# Antibody substitutions against a Bdellovibrio DUF4440 protein

The target is a DUF4440 domain-containing protein from Bdellovibrio: MNAPNKEEILNLENRYWDAMKTKDVEAAVSLTKFPCTVTGPDGVRSIDEEQYRQMMSSMTSTDHFKDIEINEPQFTVLNDDAALLTYNIEVKGMKMLDVSTWVRENGKWVCAYHSENPLH

The starting antibody Fv is: VH: QVQLRESGPGLVKPSQTLSLTCTVSGDSVSKFVNSWNWIRQRPGRGLEWIGYITYDGSTVYNPSLRSRIAISLETAKNQLSLRLSSVSAADTAIYYCARSRLTAGTGVLFLYFDFWGQGTLVTVSS VL: DIQMTQSPSSLSASVGDRVTITCRASHNIYPFLNWYQQKPGKAPKLLIYAADDLGSGVPSRFSGSGSRTDFTLTISSLQPEDFAAYYCQQGRSKPYTFGQGTRLEIK

The predicted pose of the binder on its target:
Amino acid sequence: MNAPNKEEILNLENRYWDAMKTKDVEAAVSLTKFPCTVTGPDGVRSIDEEQYRQMMSSMTSTDHFKDIEINEPQFTVLNDDAALLTYNIEVKGMKMLDVSTWVRENGKWVCAYHSENPLH
Amino acid sequence: QVQLRESGPGLVKPSQTLSLTCTVSGDSVSKFVNSWNWIRQRPGRGLEWIGYITYDGSTVYNPSLRSRIAISLETAKNQLSLRLSSVSAADTAIYYCARSRLTAGTGVLFLYFDFWGQGTLVTVSS
Amino acid sequence: DIQMTQSPSSLSASVGDRVTITCRASHNIYPFLNWYQQKPGKAPKLLIYAADDLGSGVPSRFSGSGSRTDFTLTISSLQPEDFAAYYCQQGRSKPYTFGQGTRLEIK
């Protein structure tokens, strides 16, 4: 298998955000390694599939995701089966720094780690 | 339909412990996404957040009340409880339980209380 | 603690009026500002969360706006059922705090 490239991983990250914009639970689950580690200002969570499905179902609106675009992506290859994508988004005018770790398992790319923190 | 209902004694004597129960229907107190809040409304003082408990029993308390608060879950009864020790007349209030939820998407947590109980009045008087 | 100040403390208005209520925070809390409606003898009900997102089942005549420390709740055309108390609440920083409330009364 070939090492991941930036365009491939960026397409995966965009598919994740498309799933958020449309509340597409099955698409989001299919892109996620479980347990997935999620970090932010409130700390660290290890999330299993049932928990993730609950988080998706508790969303009441997706309107604040509609304008999300991945800005200034930086791509780092860890090995043939792992990569980091670091980028910025805006949510309600608030800049966020995001990091995703993508891993290839059984020929399929899944996100194993996501970090999101506000910028100034 | 999610519903929350507070219950407990309406009258408590000074220096005693106020004990309240919130019974939840249409949702589970043990769901990963749920946090369960106590909020009170004192006469002339508006709304005050007391604290919350998450699905796993972890608690966060308002520092102004922290030394006197205990919030717990009774998962078998789908209930949460509030104990407030050493009460005085200043603790006379309507007490509400309220739900807040963790959602997917961004890591930006929009903490808000989407369902409230109808409230129960507790009077602290001799 | 983050102090939340609402203005005005009370106001009178007629059915059909456009009403604005403001909320000021002592610190930048954007977008972590929520609005609640409370009718006499009832629990608060969520109206607006995250500064400008409508709560479930809330009529579109309600809207929120604001940035940093200054926030506004607007009712575009007042209805008889809108006469109530309104509270803002910040969800940015523990302890979560509420404004002192605004009473909206029928003129």

The site includes a helical stretch around target Q51, Q54, M55 and S58, a neighbouring surface with F65, V91 and E116, and a turn carrying K92 beside M94. VH covers the helix and its neighbouring surface, while VL faces the turn.

All structures and binding outcomes here are computed predictions, and none is a measurement. Numbering is sequential along each chain, and antibody residues are marked VH or VL. Each round starts from the parent sequence, meaning the best design so far.

## CDR-H3 and the flanking loops

Round 1 combines VH T103G and VH Y112H. The threonine rests against target S58 and M59, while the tyrosine grazes T60. The pair is predicted to be harmless but no gain, so the parent sequence stays. Neither new residue keeps a steady target contact, and the backbone hydrogen bonds from VH L102 and A104 to the helix disappear. New contacts, such as VH F110 with target V91, may compensate.

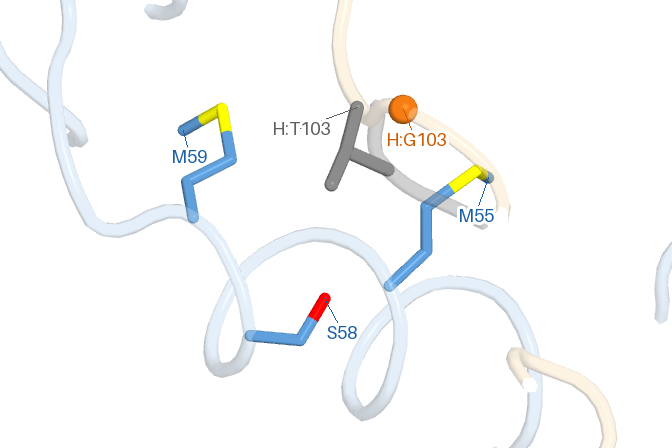
VH T103G beside target M55, S58 and M59, with the old side chain in gray, the new residue in orange and the target in blue. Dashes in these pictures mark polar contacts in a single prediction; the text goes by what most predictions agree on, which may be fewer bonds.

Round 2 makes VL Y30D and VL D53R. Both original residues hold target K92, the tyrosine through a hydrogen bond to its backbone and the aspartate through a salt bridge. This combination is predicted to be very harmful. No reliable pose emerges, though replacing an acid with arginine beside a lysine plausibly turns attraction into repulsion.

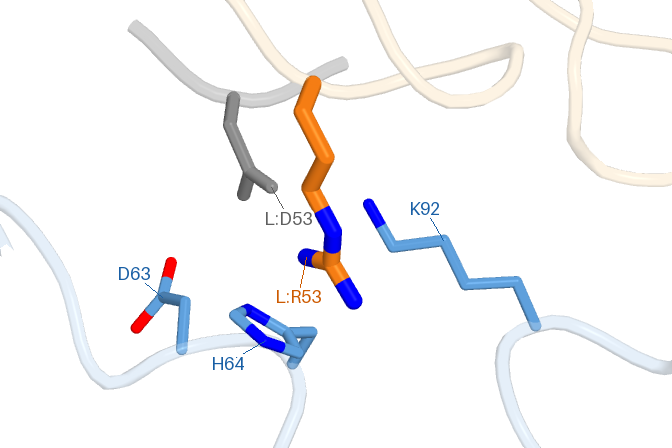
VL D53R with target D63, H64 and K92.

Round 3 brings together VH F32H, VH A104V, VL A50V and VL K94Y. VH F32 lies against target Q51 and M55, and VH A104 nestles among M55, M56 and M59. VL A50 contacts target K92, and VL K94 brushes D42. The set is predicted to be severely harmful. The complex cannot be placed with confidence, so contacts cannot identify the cause.

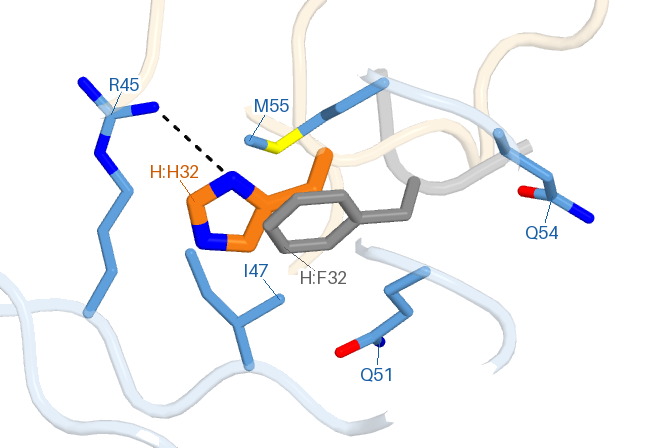
VH F32H with target R45, I47, Q51, Q54 and M55.

Round 4 changes only VH R101Q, where the arginine leans on target S58. The substitution is predicted to be helpful and enters the parent sequence. Glutamine keeps that contact, while VH T106 gains a hydrogen bond to target E116 and VH F110 reaches target M94. A shorter, neutral side chain may let the loop settle better, even though VL D53 now approaches the like-charged target D63.

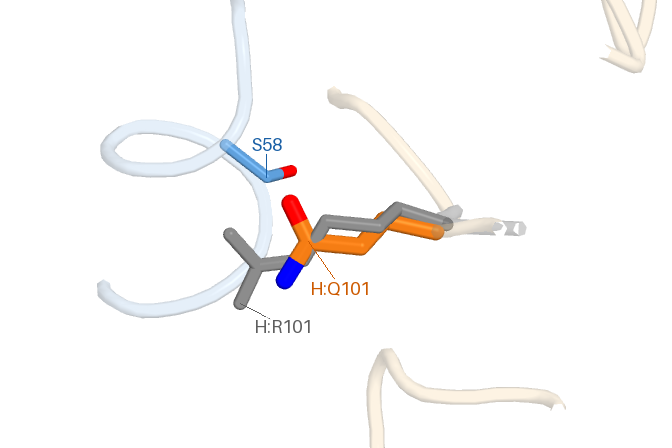
VH R101Q next to target S58.

## CDR-L1 at the K92 turn

Round 5 pairs VH Y112H with VL Y30L. In this parent sequence, the VH tyrosine hydrogen-bonds to target T60 and the VL tyrosine to the backbone of target K92. The change is predicted to be harmless, roughly neutral, and is not kept. Histidine has no steady contact, leucine sits against target G93, and VH V108 picks up target P118. Neither tyrosine's hydrogen bond appears essential.

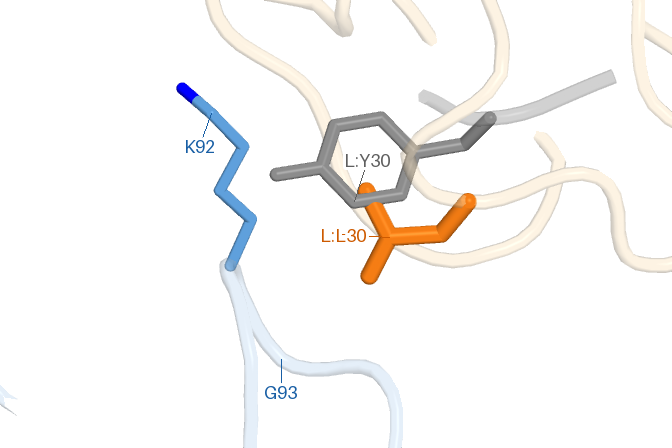
VL Y30L beside target K92 and G93.

In round 6, VL Y30V and VL P31S replace that same VL tyrosine and a proline touching target K92 and M94. Together they are predicted to be harmful. Valine meets target M94 and serine takes over the bond to the K92 backbone, but VH T106 loses its hydrogen bond to target E116 and VH F110 leaves target H64. Losing proline's rigidity could contribute, though neither substitution is tested alone.

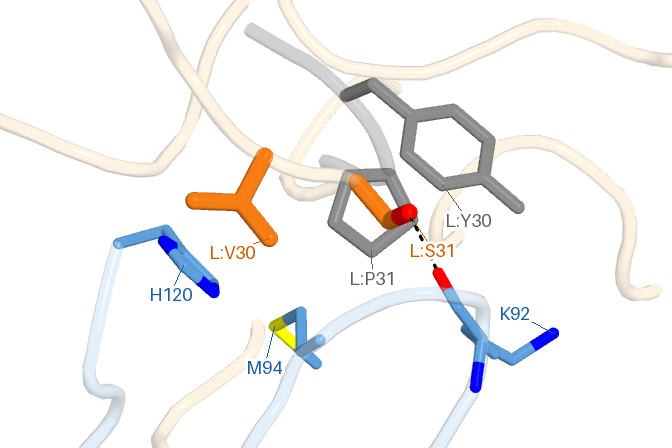
VL Y30V and P31S with target K92, M94 and H120.

## The M55 helix and the CDR-H3 tip

Round 7 tries VH T103P, replacing the threonine against target S58 and M59. Proline here is predicted to be harmful. It keeps only the M59 contact, and VH K31 slips away from target Q54. Since glycine is tolerated in round 1, the likelier problem is proline's constraint on the backbone, more than the missing threonine.

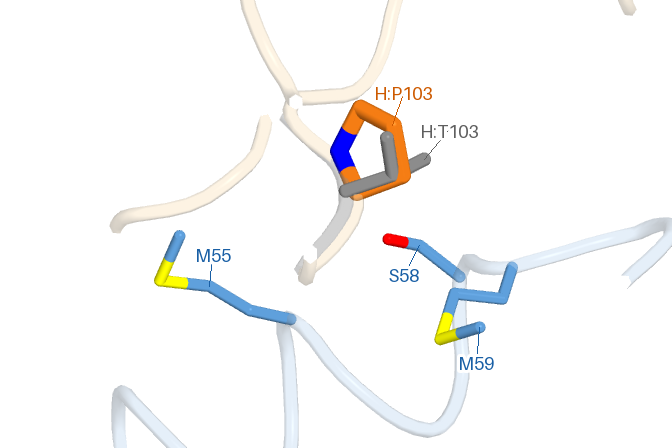
VH T103P with target M55, S58 and M59.

Round 8 combines VH F32W, VH A104S, VH V108G and VL D53G. The phenylalanine and alanine flank target M55, the valine covers M94 and M96, and the aspartate bonds with H64 and K92. The result is predicted to be very harmful, with no dependable pose. Disturbing nonpolar packing and a salt bridge together may be too much, but the individual effects are unknown.

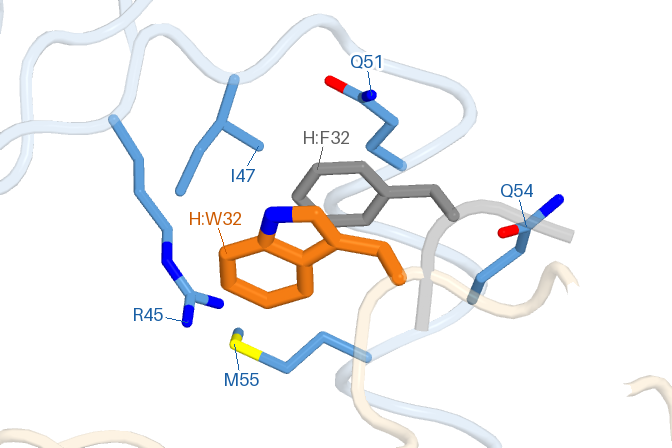
VH F32W with target R45, I47, Q51, Q54 and M55.

Round 9 introduces VH G107E and VL F32L. The glycine backbone hydrogen-bonds to target E116, and the phenylalanine rests on target M94. Predicted to be helpful, both substitutions join the parent sequence. Neither new residue touches the target steadily, while VL Y30 trades its bond to the K92 backbone for packing against target M94 and P118. That nonpolar fit may help, but the contacts do not clearly explain the gain.

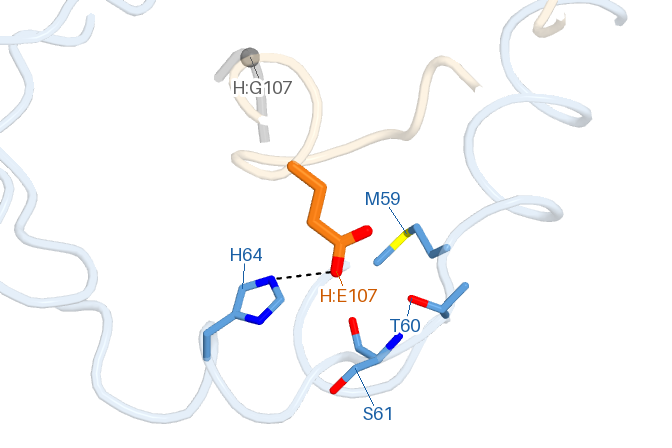
VH G107E near target M59, T60, S61 and H64, with the old binder laid onto the new pose.

Round 10 makes S35Y, T103D, V108L and L109N, all in VH. The serine has no steady contact, the threonine touches target S58 and M59, the valine skims R45, and the leucine covers M96 and P118. This set is predicted to be harmful. The new tyrosine hydrogen-bonds to target R45, aspartate keeps the threonine's partners, and VH L108 grazes target M94. Asparagine loses the M96 and P118 contacts, a plausible cost of offering a polar group to a nonpolar patch.

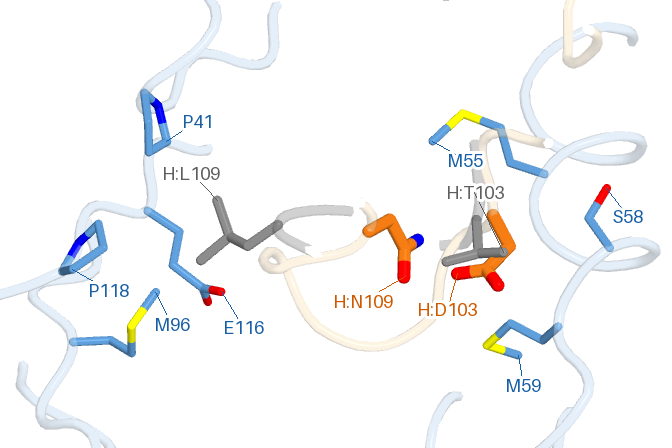
VH T103D and L109N with target residues including S58, M59, M96 and P118.

## CDR-L2 and the surface around F65

Round 11 tests VL A50T, at an alanine that touches target K92 and hydrogen-bonds to it through the backbone. It is predicted to be harmless, with too little difference to change the parent sequence. Threonine preserves both interactions, and VH L109 gains a backbone hydrogen bond to target D42. There seems to be room for a slightly larger side chain.

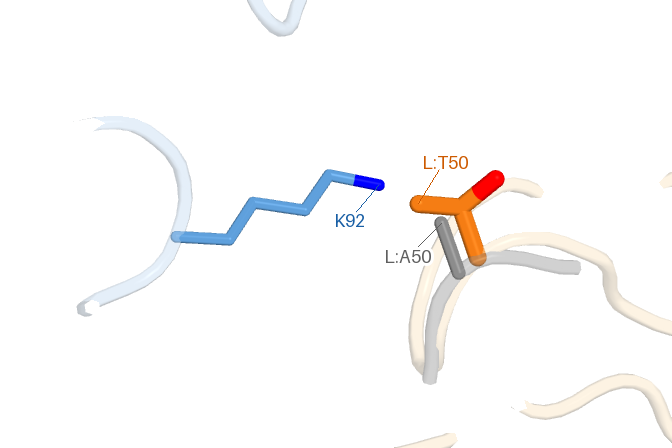
VL A50T against target K92.

Round 12 combines VH V33F, VH T106I, VL D52Q and VL D53F. The valine touches target Q54 and M55, the threonine sits among W17, F65, V91 and E116, and both aspartates pair with K92. The combination is predicted to be strongly harmful. VH F33 adds target S58 and VH I106 reaches target I68 and I89, but the new VL residues offer K92 only packing. VH L102 also loses its backbone bond to target S58. The added bulk probably cannot replace the lost salt bridges.

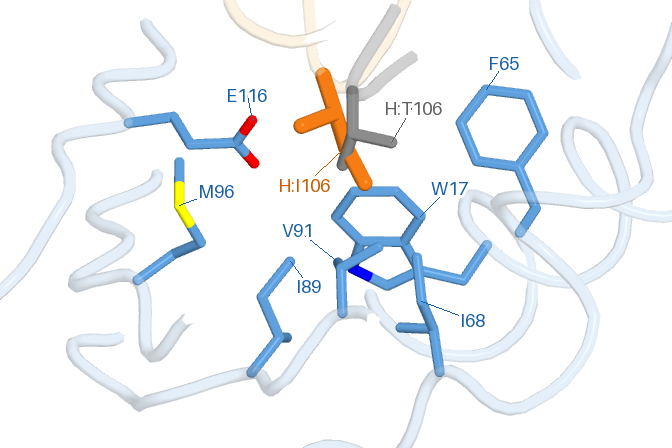
VH T106I among target residues including W17, F65, I68, I89 and E116.

## CDR-H2, the helix face and the rim

Round 13 makes VH Y55N, at a position with no steady target contact. The substitution is predicted to be harmless, making essentially no difference, and is not carried forward. Asparagine makes no lasting contact either, which probably explains the tolerance.

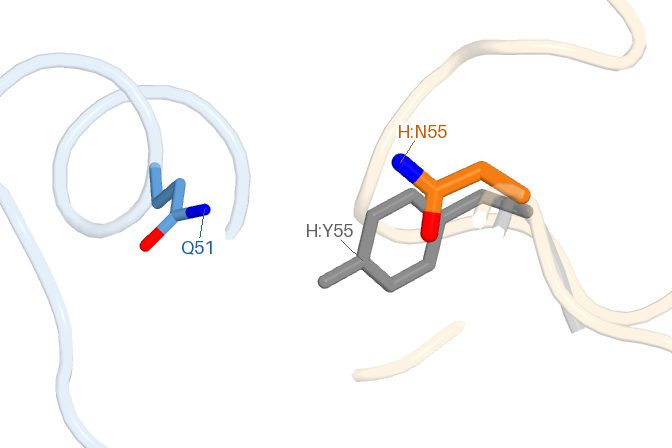
VH Y55N with target Q51.

Round 14 pairs VH A104L with VL D53N. The alanine fits against target M55, M56 and M59, bonding backbone to backbone with M55, while the aspartate engages H64 and K92. The pair is predicted to be very harmful. Leucine reaches target M20 and Y52 but loses the backbone bond, and asparagine only brushes S61 and K92. Either a displaced loop or the missing charge could be responsible.

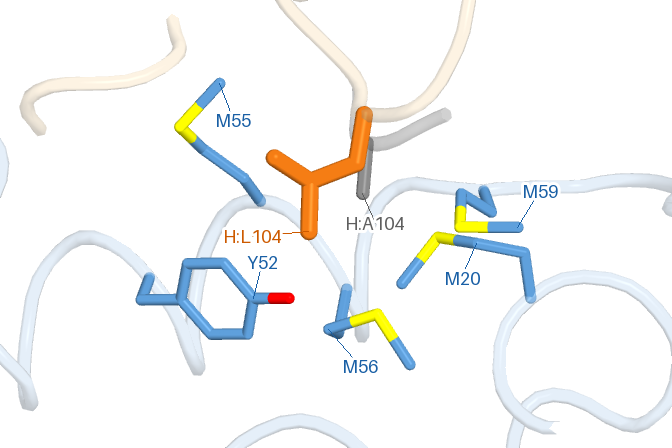
VH A104L among target M20, Y52, M55, M56 and M59.

Round 15 makes VH F32H, VH T103L, VH E107S and VL Y30V. The phenylalanine engages target Q51, Q54 and M55, the threonine S58 and M59, and the tyrosine M94 and P118; the glutamate has no steady partner. These changes are predicted to be severely harmful. Histidine retains only Q51, leucine moves to H64, serine's backbone bonds to E116, and valine keeps only M94. VH L102 and A104 lose their backbone bonds to the helix. That loss is tolerated in round 1, so the reduced packing here may be what tips the balance.

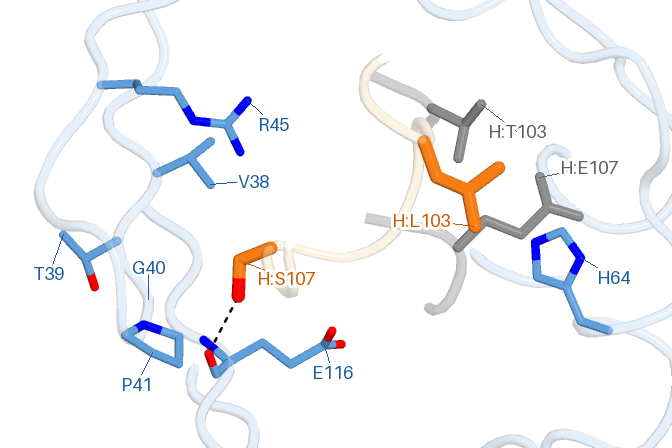
VH E107S and T103L near target P41, R45, H64 and E116, with the old binder laid onto the new pose.

Round 16 combines VH S35Y, VH T54I, VL Y30L and VL G91S. Of the original residues, only VL Y30 steadily touches the target, at M94 and P118. The set is predicted to be helpful and becomes the parent sequence. Leucine keeps those contacts, VH Y35 hydrogen-bonds to target R45, and VH I54 and VL S91 have no steady partner. VH L109 also gains target H64 and K92, and VH F110 gains target M59. The R45 bond may contribute, but it also forms in round 10, so it does not guarantee a gain.

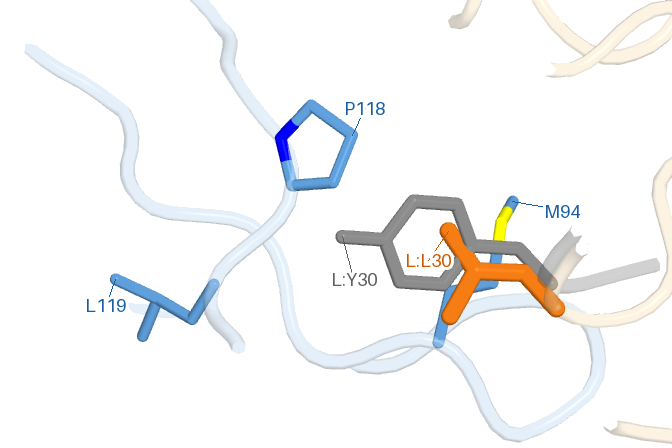
VL Y30L beside target M94, P118 and L119.

## The whole interface

The best design comes from round 16 and is predicted to bind far better than the start. It carries VH S35Y, T54I, R101Q and G107E, with VL Y30L, F32L and G91S, and its interface is modelled with confidence.

Its sequence is: VH: QVQLRESGPGLVKPSQTLSLTCTVSGDSVSKFVNYWNWIRQRPGRGLEWIGYIIYDGSTVYNPSLRSRIAISLETAKNQLSLRLSSVSAADTAIYYCARSQLTAGTEVLFLYFDFWGQGTLVTVSS VL: DIQMTQSPSSLSASVGDRVTITCRASHNILPLLNWYQQKPGKAPKLLIYAADDLGSGVPSRFSGSGSRTDFTLTISSLQPEDFAAYYCQQSRSKPYTFGQGTRLEIK

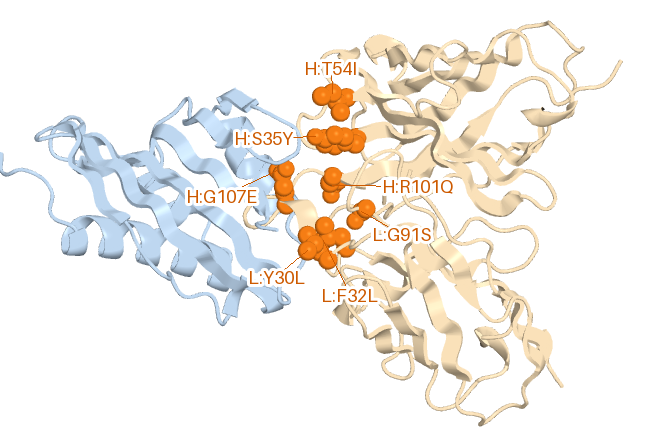
The final complex, with the target in pale blue, the binder in pale orange and side chains that differ from the start as orange spheres.

Along the target's M55 helix, the predictions favor nonpolar packing from VH F32, V33 and L102, with a small alanine at VH 104 where the backbones meet. At target K92, they favor the acids VL D52 and D53. Every design that replaces VH F32, VH A104 or VL D53 fares much worse, although always with other substitutions present.

Around these anchors, the favored design has neutral glutamine at VH 101, the only gain traced to a single substitution, and threonine at VH 106 against target F65, V91 and E116. VL L30, P31 and L32 give target M94 a nonpolar cover, while VH L109 and F110 lie against target H64. In the final model, target R45 takes a hydrogen bond from VH Y35 and a salt bridge from VH E107, though that glutamate also sits near the acidic target D42.

The predictions leave some freedom at VH 55, VH 112 and VL 50. They argue against proline at VH 103 and, less directly, against a polar residue at VH 109, extra bulk at VH 104, or giving up the negative charge beside target K92.